Researcher: The target is the bacterial membrane-bound, FAD-containing D-sorbitol dehydrogenase.

Target sequence: MTSVVNRSAAGAAPADDRTSAGTSDTAGPTTPAAGAPTRLDRFLAFSVEATAFTRYELVGTGQAEAYLAAVDGVVGPALVDDLLDRYDLVLARAAAGEAGTSALLRRHLLGDARLGPVARNLAKMWFVGTWYELPRTWTEAYPLQTRNETFVVSAGAYVEGLLWPAIGANPPGAKPPGFGSWSQPPRIPAPR

Starting minibinder: MRRRDFSSSSGLSAESIEQLIYYLLFSSNEEDLIEFLKKNGLSEETIKKIIHAHRILSEFLIDD

Predicted complex (target, then binder):
């Protein structure tokens, strides 16, 4: 009986030093090798799948970096890396002919108890510039970097949400940048 | 008439926007979403894109 539980302590493998400050030993952010996709490129590739919008359209919102930073801030970059790795696995298995991309996505990413809710929230964030709180069962099982709450990423993110170009409309004039109102969910239509 | 009605505006009414957000993010009823999108004059290609996103979102809205 091996203490596989200790794997996670040793599994902080990217860092061989346990620096508690969260400051990397490496000077500055590392630029990926030429020709390899950046982390942002991988996030955009996933986002194309999640939204059915083209990469060009997603880049055109100007929000890709802000959304990646937002999800990193909520769930931590390690979970986001795992999500992007899982999407790469889906693509590789689809290319190998194992099944269609949608079926593999459902099986390996969207159906995952840890990654699925995050992936779904990323799609919602692209559409309305809003991060929604994760389910209670999720937060009981997995750590968060911040409070579990719904928030609009920014006034710019809401304006650039995919909802508006998807329906050929402009955002409504009634979107105040009010600090307190960003925490309120949309009203649900009442029965008539 | 005296009211400045830019009828239909270049955007949806606040009520229509709330309904769209509801159908997209909080409802699994694809038929209601399609009907809403068609009523608002969206093309079949655009509706297909929205339905694809809705199907992804809905898989986790309908946990039994």
């Amino acid at each position: 009986m091996t203490s596989v539980v200790n794997r996670s302590a040793a599994g902080a493998a990217p860092a061989d030093d346990r620096t508690s400050a969260g400051t990397s030993d490496t000077a500055g952010p590392t630029t990926p090798a030429a020709g390899a996709p950046t982390r942002l490129d991988r996030f955009l590739a996933f986002s194309v799948e999640a939204t059915a919008f083209t990469r060009y359209e997603l880049v055109g919102t100007g929000q890709a970096e802000a959304y990646l930073a937002a999800v990193d801030g909520v769930v931590g970059p390690a979970l986001v890396d795992d999500l992007l790795d899982r999407y790469d696995l889906v693509l590789a298995r689809a290319a190998a002919g194992e099944a269609g991309t949608s079926a593999l996505l459902r099986r390996h990413l969207l159906g995952d108890a840890r990654l699925g809710p995050v992936a779904r929230n990323l799609a919602k964030m692209w559409f309305v510039g809003t991060w929604y709180e994760l389910p209670r069962t999720w937060t009981e099982a997995y750590p968060l970097q911040t409070r579990n709450e719904t928030f609009v990423v920014s006034a710019g993110a809401y304006v650039e949400g995919l909802l508006w170009p998807a329906i050929g409309a402009n955002p409504p004039g009634a979107k105040p940048p009010g600090f307190g109102s960003w925490s309120q969910p949309p009203r649900i239509p009442a029965p008539r | 008439m005296r009211r400045r009605d830019f009828s239909s505006s270049s955007g949806l009414s606040a009520e229509s926007i709330e309904q769209l957000i509801y159908y997209l993010l909080f409802s699994s009823n694809e038929e209601d979403l399609i009907e809403f999108l068609k009523k608002n004059g969206l093309s079949e290609e655009t509706i297909k894109k929205i339905i694809h996103a809705h199907r992804i979102l809905s898989e986790f809205l309908i946990d039994d």

Modeller: All structures and binding outcomes here are computed predictions, not measurements.

Researcher: The first mutant is E15K/L25T. In the binder's first helix, Glu15 has no steady contact, while Leu25 rests on the target's Lys124 and Val128. What happens?

Modeller: Computed binding goes down, and no reliable pose emerges. Threonine is shorter and more polar than leucine and may cover that patch poorly, though the charge reversal could also matter.

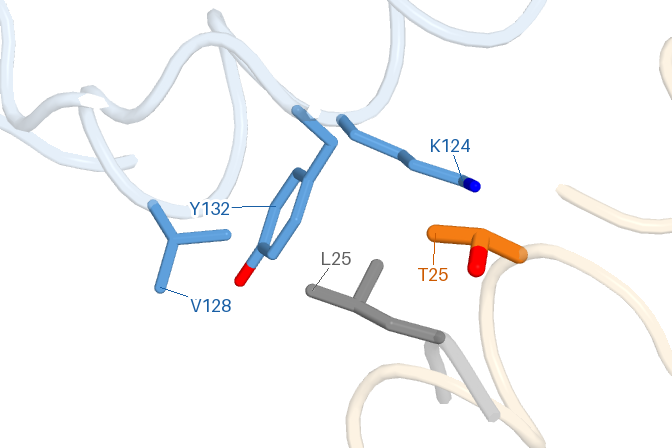
L25T beside target Lys124, Val128 and Tyr132, with the old side chain gray, the new one orange and target residues blue. Each close-up shows one of several predicted models, with close polar atoms joined by dashes; the text follows the consensus of the predictions, so the two can differ.

Researcher: And I17V/F60N? The binder's Ile17 touches target Trp164 and Pro172. Phe60, in its tail, lies against target Leu110 and Arg120, with a backbone hydrogen bond to the latter.

Modeller: The pair is predicted to be harmless, and the baseline stays. In a shifted pose, Val17 keeps both partners and the binder's Ile21 gains Trp164, while Asn60 only grazes the target. The tail's aromatic ring seems dispensable.

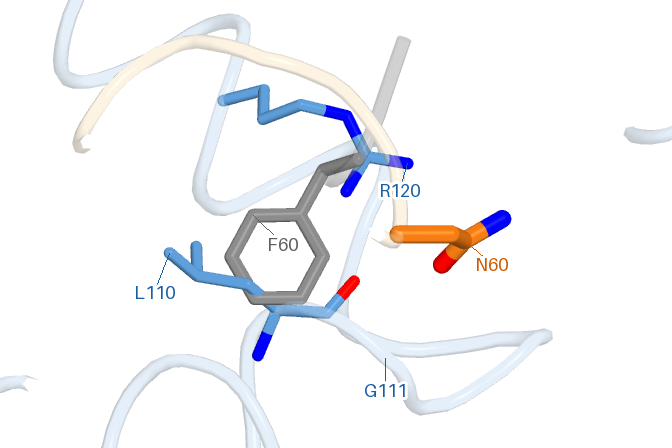
F60N near target Leu110, Gly111 and Arg120, with the old binder overlaid on the new pose.

Researcher: What about S10E/F26N? The binder's loop residue Ser10 brushes target Gly168, Ala169 and Asn170, and Phe26, in helix 1, leans on target Tyr132.

Modeller: This mutant is predicted to bind worse, with no dependable placement. A small polar amide may be a poor partner for the tyrosine ring, or the loop may dislike the added charge.

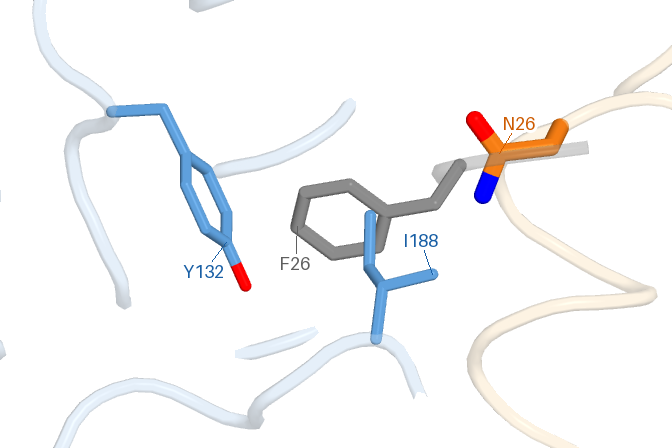
F26N with target Tyr132 and Ile188.

Researcher: E15I/L25V returns to the binder's free Glu15 and to Leu25, on target Lys124 and Val128. How does it do?

Modeller: It is inferior by the score. The pose shifts, Ile15 makes no lasting contact, and Val25 keeps Lys124 but loses Val128. Valine is nonpolar, so leucine's reach may matter as well as its greasiness.

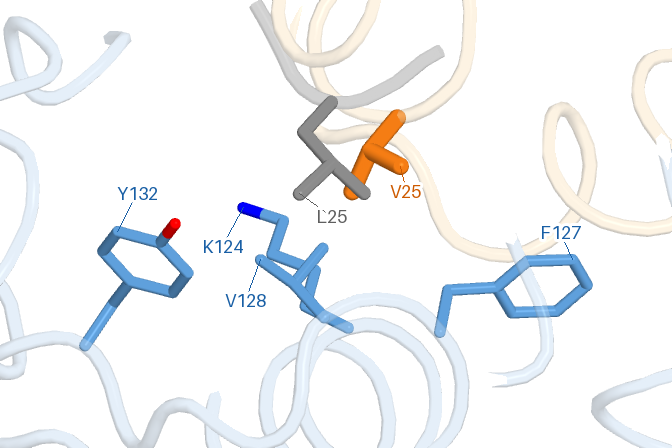
L25V among target Lys124, Phe127, Val128 and Tyr132.

Researcher: In L24T/F26I, the binder's Leu24 starts on target Phe127, and Phe26 on target Tyr132. What is the result?

Modeller: The edits are predicted to be harmful, and the binder's position becomes uncertain. Both new side chains are smaller and beta-branched, which could thin the packing and unsettle helix 1.

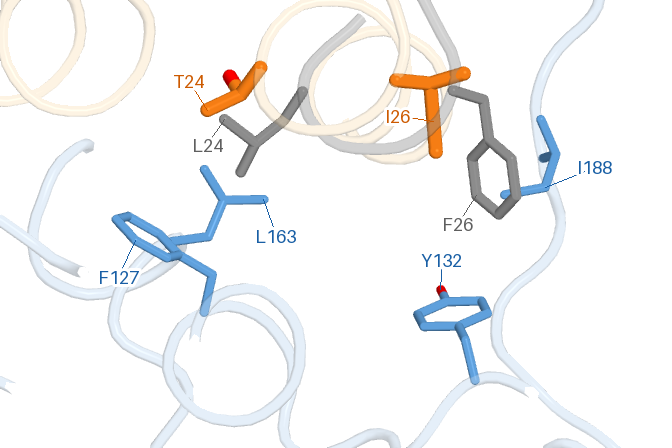
L24T/F26I with target Phe127, Tyr132, Leu163 and Ile188.

Researcher: And L20F/L24H? In the binder's helix 1, Leu20 sits on target Leu163 and Ile167, and Leu24 on Phe127.

Modeller: Computed binding goes down sharply, leaving no trustworthy pose. Rigid rings may fit badly where leucines meet this hydrophobic surface, and histidine adds polarity, but their effects can't be separated.

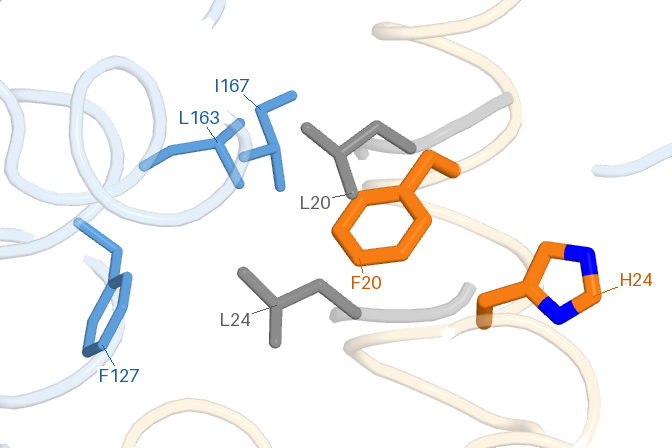
L20F/L24H facing target Phe127, Leu163 and Ile167.

Researcher: S10D/F26Y changes the binder's Ser10, lightly touching the target's Gly168 loop, and Phe26, against target Tyr132. How does it fare?

Modeller: It is predicted to bind worse, again without a clear pose. The ring survives, so the added hydroxyl or the aspartate may be responsible. Both mutants with an acid at position 10 fall behind, but both also alter Phe26.

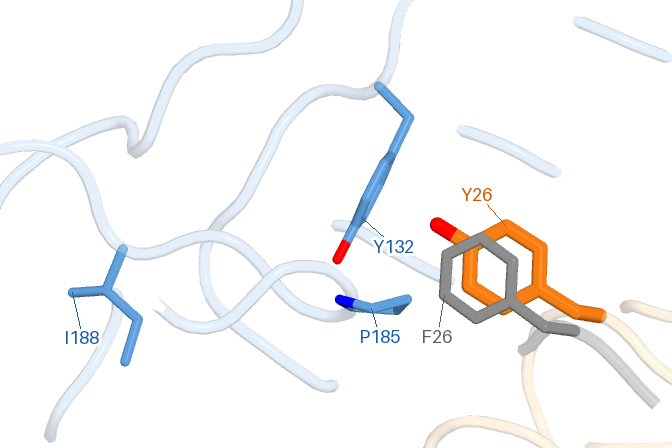
F26Y near target Tyr132, Pro185 and Ile188.

Researcher: What about R2I/L57M? Arg2, at the binder's start, has no steady partner, and Leu57, in helix 3, touches target Ala123.

Modeller: Computed binding goes up greatly, and this becomes the baseline. Met57 reaches Ala123, Lys124 and Phe127, while Ile2 stays free. As the pose shifts, the binder's Leu25 gains a backbone hydrogen bond to Lys124 and Phe26 meets target Pro186, though binder Glu59 loses its salt bridge to target Arg106. Methionine's flexible, unbranched chain plausibly fits deeper against this helix, but neither edit is tested alone.

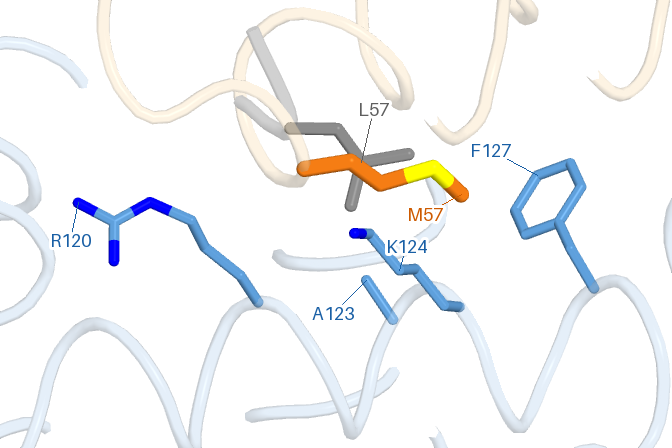
L57M with target Arg120, Ala123, Lys124 and Phe127.

Researcher: On that baseline, the binder's Ile21 contacts target Leu163 and Trp182, and Phe26 contacts Tyr132 and Pro186. What does I21M/F26L do?

Modeller: Computed binding is about level, so neither edit is kept. Met21 holds Leu163 and trades Trp182 for Trp164. Leu26 merely skims target Pro189 and Pro191, and the binder's Leu24 leaves Phe127. The ring at position 26 therefore seems inessential here, unless Met21 compensates.

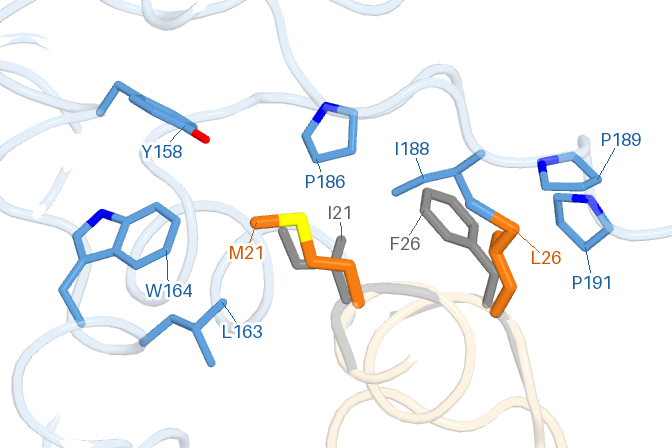
I21M/F26L with target Tyr158, Leu163, Trp164, Pro186, Ile188, Pro189 and Pro191.

Researcher: And L20R/L61M? The binder's Leu20 covers target Leu163 and Ile167, while Leu61, in the tail, just brushes target Arg106.

Modeller: That mutant is far inferior by the score. Neither new residue holds a contact, and the pose shifts, pulling binder Leu12 off Ile167 and Ile17 off Trp164. A charged arginine probably can't replace leucine on such a greasy patch.

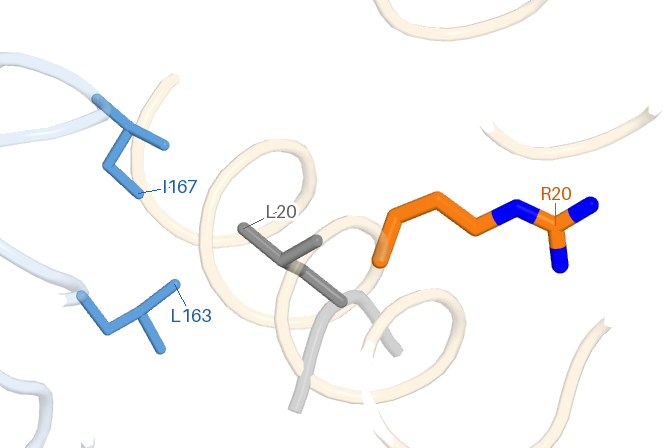
L20R opposite target Leu163 and Ile167.

Researcher: Next is Y22I/L25Q. The binder's Tyr22 now lacks a steady contact. Leu25 lies on target Lys124, Val128 and Tyr132, with its backbone bond to Lys124. What follows?

Modeller: The pair is predicted to be very harmful. Gln25 keeps only its packing on Lys124, Ile22 scarcely reaches target Trp182, and the binder's Leu24 and Phe26 lose their partners. Together with the threonine and valine mutants, this suggests position 25 needs both length and nonpolar character, though each has a companion edit.

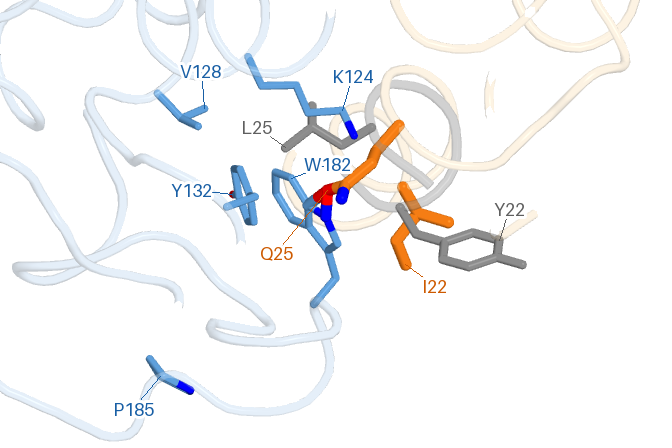
Y22I/L25Q with target Lys124, Val128, Tyr132, Trp182 and Pro185.

Researcher: How about I17M/H52Y? The binder's Ile17 touches target Trp164. His52, in helix 3, rests on target Ala52 and hydrogen-bonds to the backbone of target Glu49.

Modeller: Predicted binding hardly moves, and the baseline stands. Met17 adds target Ile167 and Pro172, while Tyr52 keeps the old contacts, adds another hydrogen bond to Glu49 and reaches target Thr51. Losses at the binder's Leu12, Ile21 and Leu24 may cancel those gains.

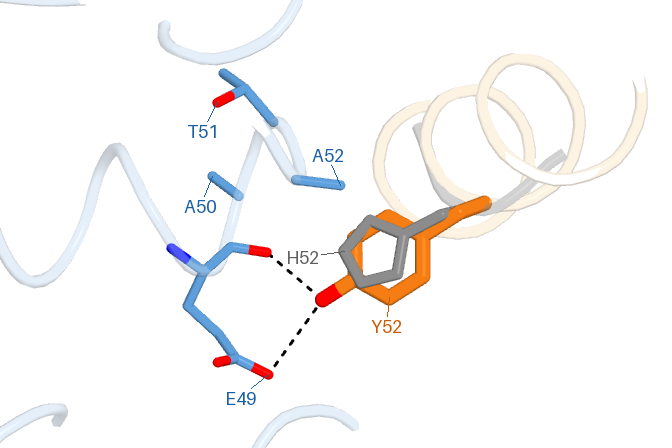
H52Y beside target Glu49, Ala50, Thr51 and Ala52.

Researcher: R55G/E59R alters the binder's Arg55, in helix 3 without a steady partner, and Glu59, just past the helix against target Arg120. What is predicted?

Modeller: It is predicted to bind much worse. Arg59 forms a salt bridge with target Glu49 and a hydrogen bond with target Ser102, but the pose shifts and binder Leu25 loses Tyr132 and its backbone bond. Glycine may loosen the helix, or the new pairing may draw the binder out of position.

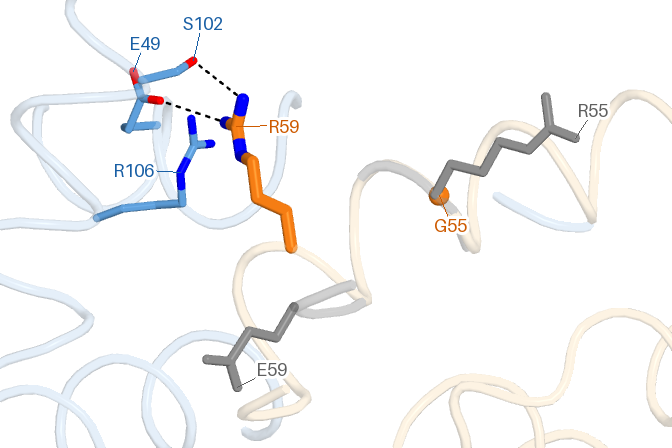
R55G/E59R near target Glu49, Ser102 and Arg106, with the old binder overlaid on the new pose.

Researcher: And T46E/I50Q? The binder's Thr46 and Ile50, both in helix 3, only graze target Ala166 and Ile167.

Modeller: Computed binding goes down steeply, and the binder adopts a different pose. Glu46 finds no partner, while Gln50 touches Ile167 and hydrogen-bonds to its backbone. One such bond probably doesn't repay placing polar groups beside a nonpolar surface.

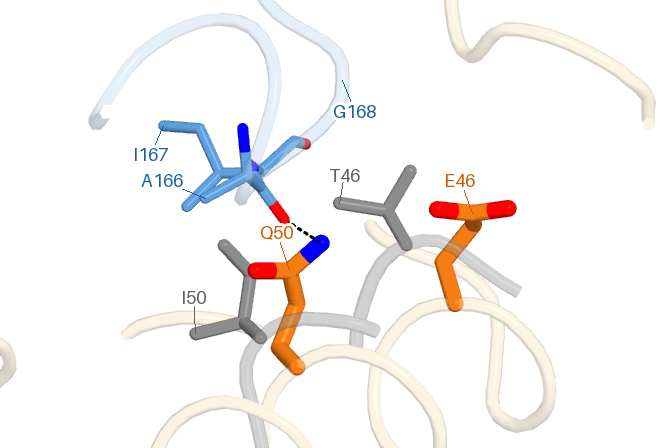
T46E/I50Q near target Ala166, Ile167 and Gly168, with the old binder overlaid on the new pose.

Researcher: What of Y22M/A53V? The binder's Tyr22 has no steady contact, and Ala53, in helix 3, sits against target Phe127.

Modeller: By the score, it is far inferior. Met22 stays free and Val53 adds target Thr51 and Ala52, yet the pose shifts. Binder Met57 leaves Phe127, and His52 and Leu25 lose hydrogen bonds. Valine may wedge open a tight spot, although losing Tyr22 could contribute.

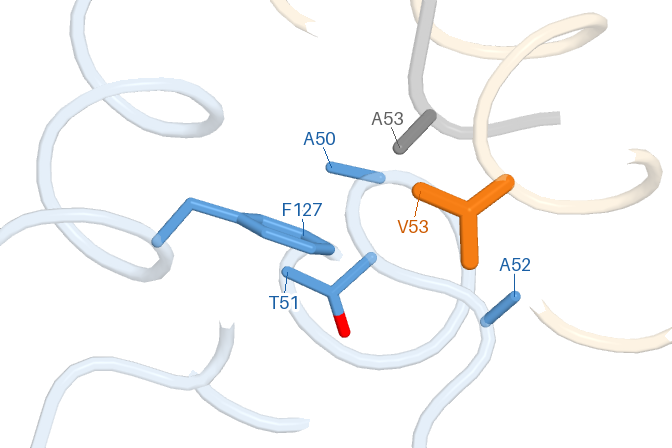
A53V among target Ala50, Thr51, Ala52 and Phe127.

Researcher: And A14E/I50F? The binder's Ala14, in helix 1, has no steady partner, and Ile50 only skims target Ala166 and Ile167.

Modeller: These edits are predicted to be helpful, and both join the baseline. In a shifted pose, Phe50 nestles against target Phe127, Leu163, Ala166 and Ile167, and binder Ile21 gains Trp164, though Phe26 loses Pro186. The ring probably fills hydrophobic space that isoleucine leaves open. Glu14 makes no steady contact, but an indirect contribution remains possible.

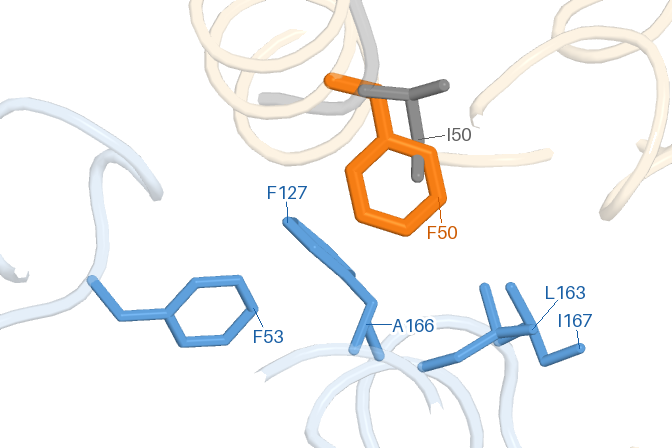
I50F with target Phe53, Phe127, Leu163, Ala166 and Ile167.

Researcher: Which design is best overall?

Modeller: The one carrying R2I/A14E/I50F/L57M. It is predicted to bind far better than the start, with a confidently modelled interface.

Final sequence: MIRRDFSSSSGLSEESIEQLIYYLLFSSNEEDLIEFLKKNGLSEETIKKFIHAHRIMSEFLIDD

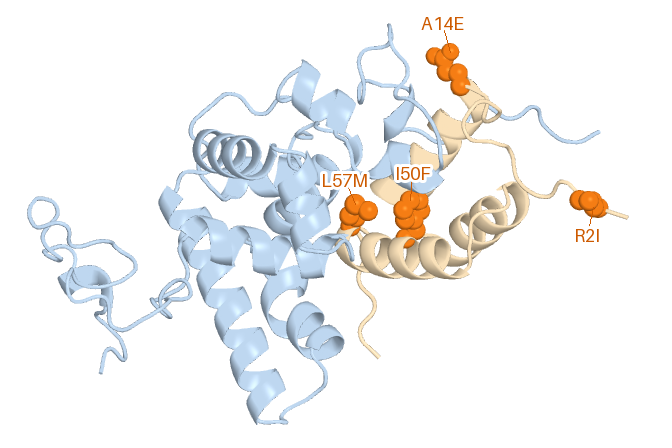
The whole final complex, with the target pale blue, the binder pale orange and side chains that differ from the start as orange spheres.

Researcher: So what does this target want from a binder?

Modeller: The predictions favor well-fitted nonpolar side chains over the target's Phe127, Leu163 and Ile167, extending to Lys124, Val128 and Tyr132. In binder helix 1, that means leucines at 20, 24 and 25, with some hydrophobic latitude at 17 and 21. In helix 3, they favor a large aromatic at 50, a small alanine at 53 and a flexible methionine at 57. At the edge, binder Lys49 pairs with target Glu57, and binder His52 hydrogen-bonds to target Glu49.

They disfavor polar or charged residues on the hydrophobic face, shorter side chains at 25, extra bulk at 20 or 53, and possibly glycine within helix 3. Since the edits come in pairs, these preferences are inferences. New hydrogen bonds or salt bridges bring no predicted gain in mutants that also disturb the central packing.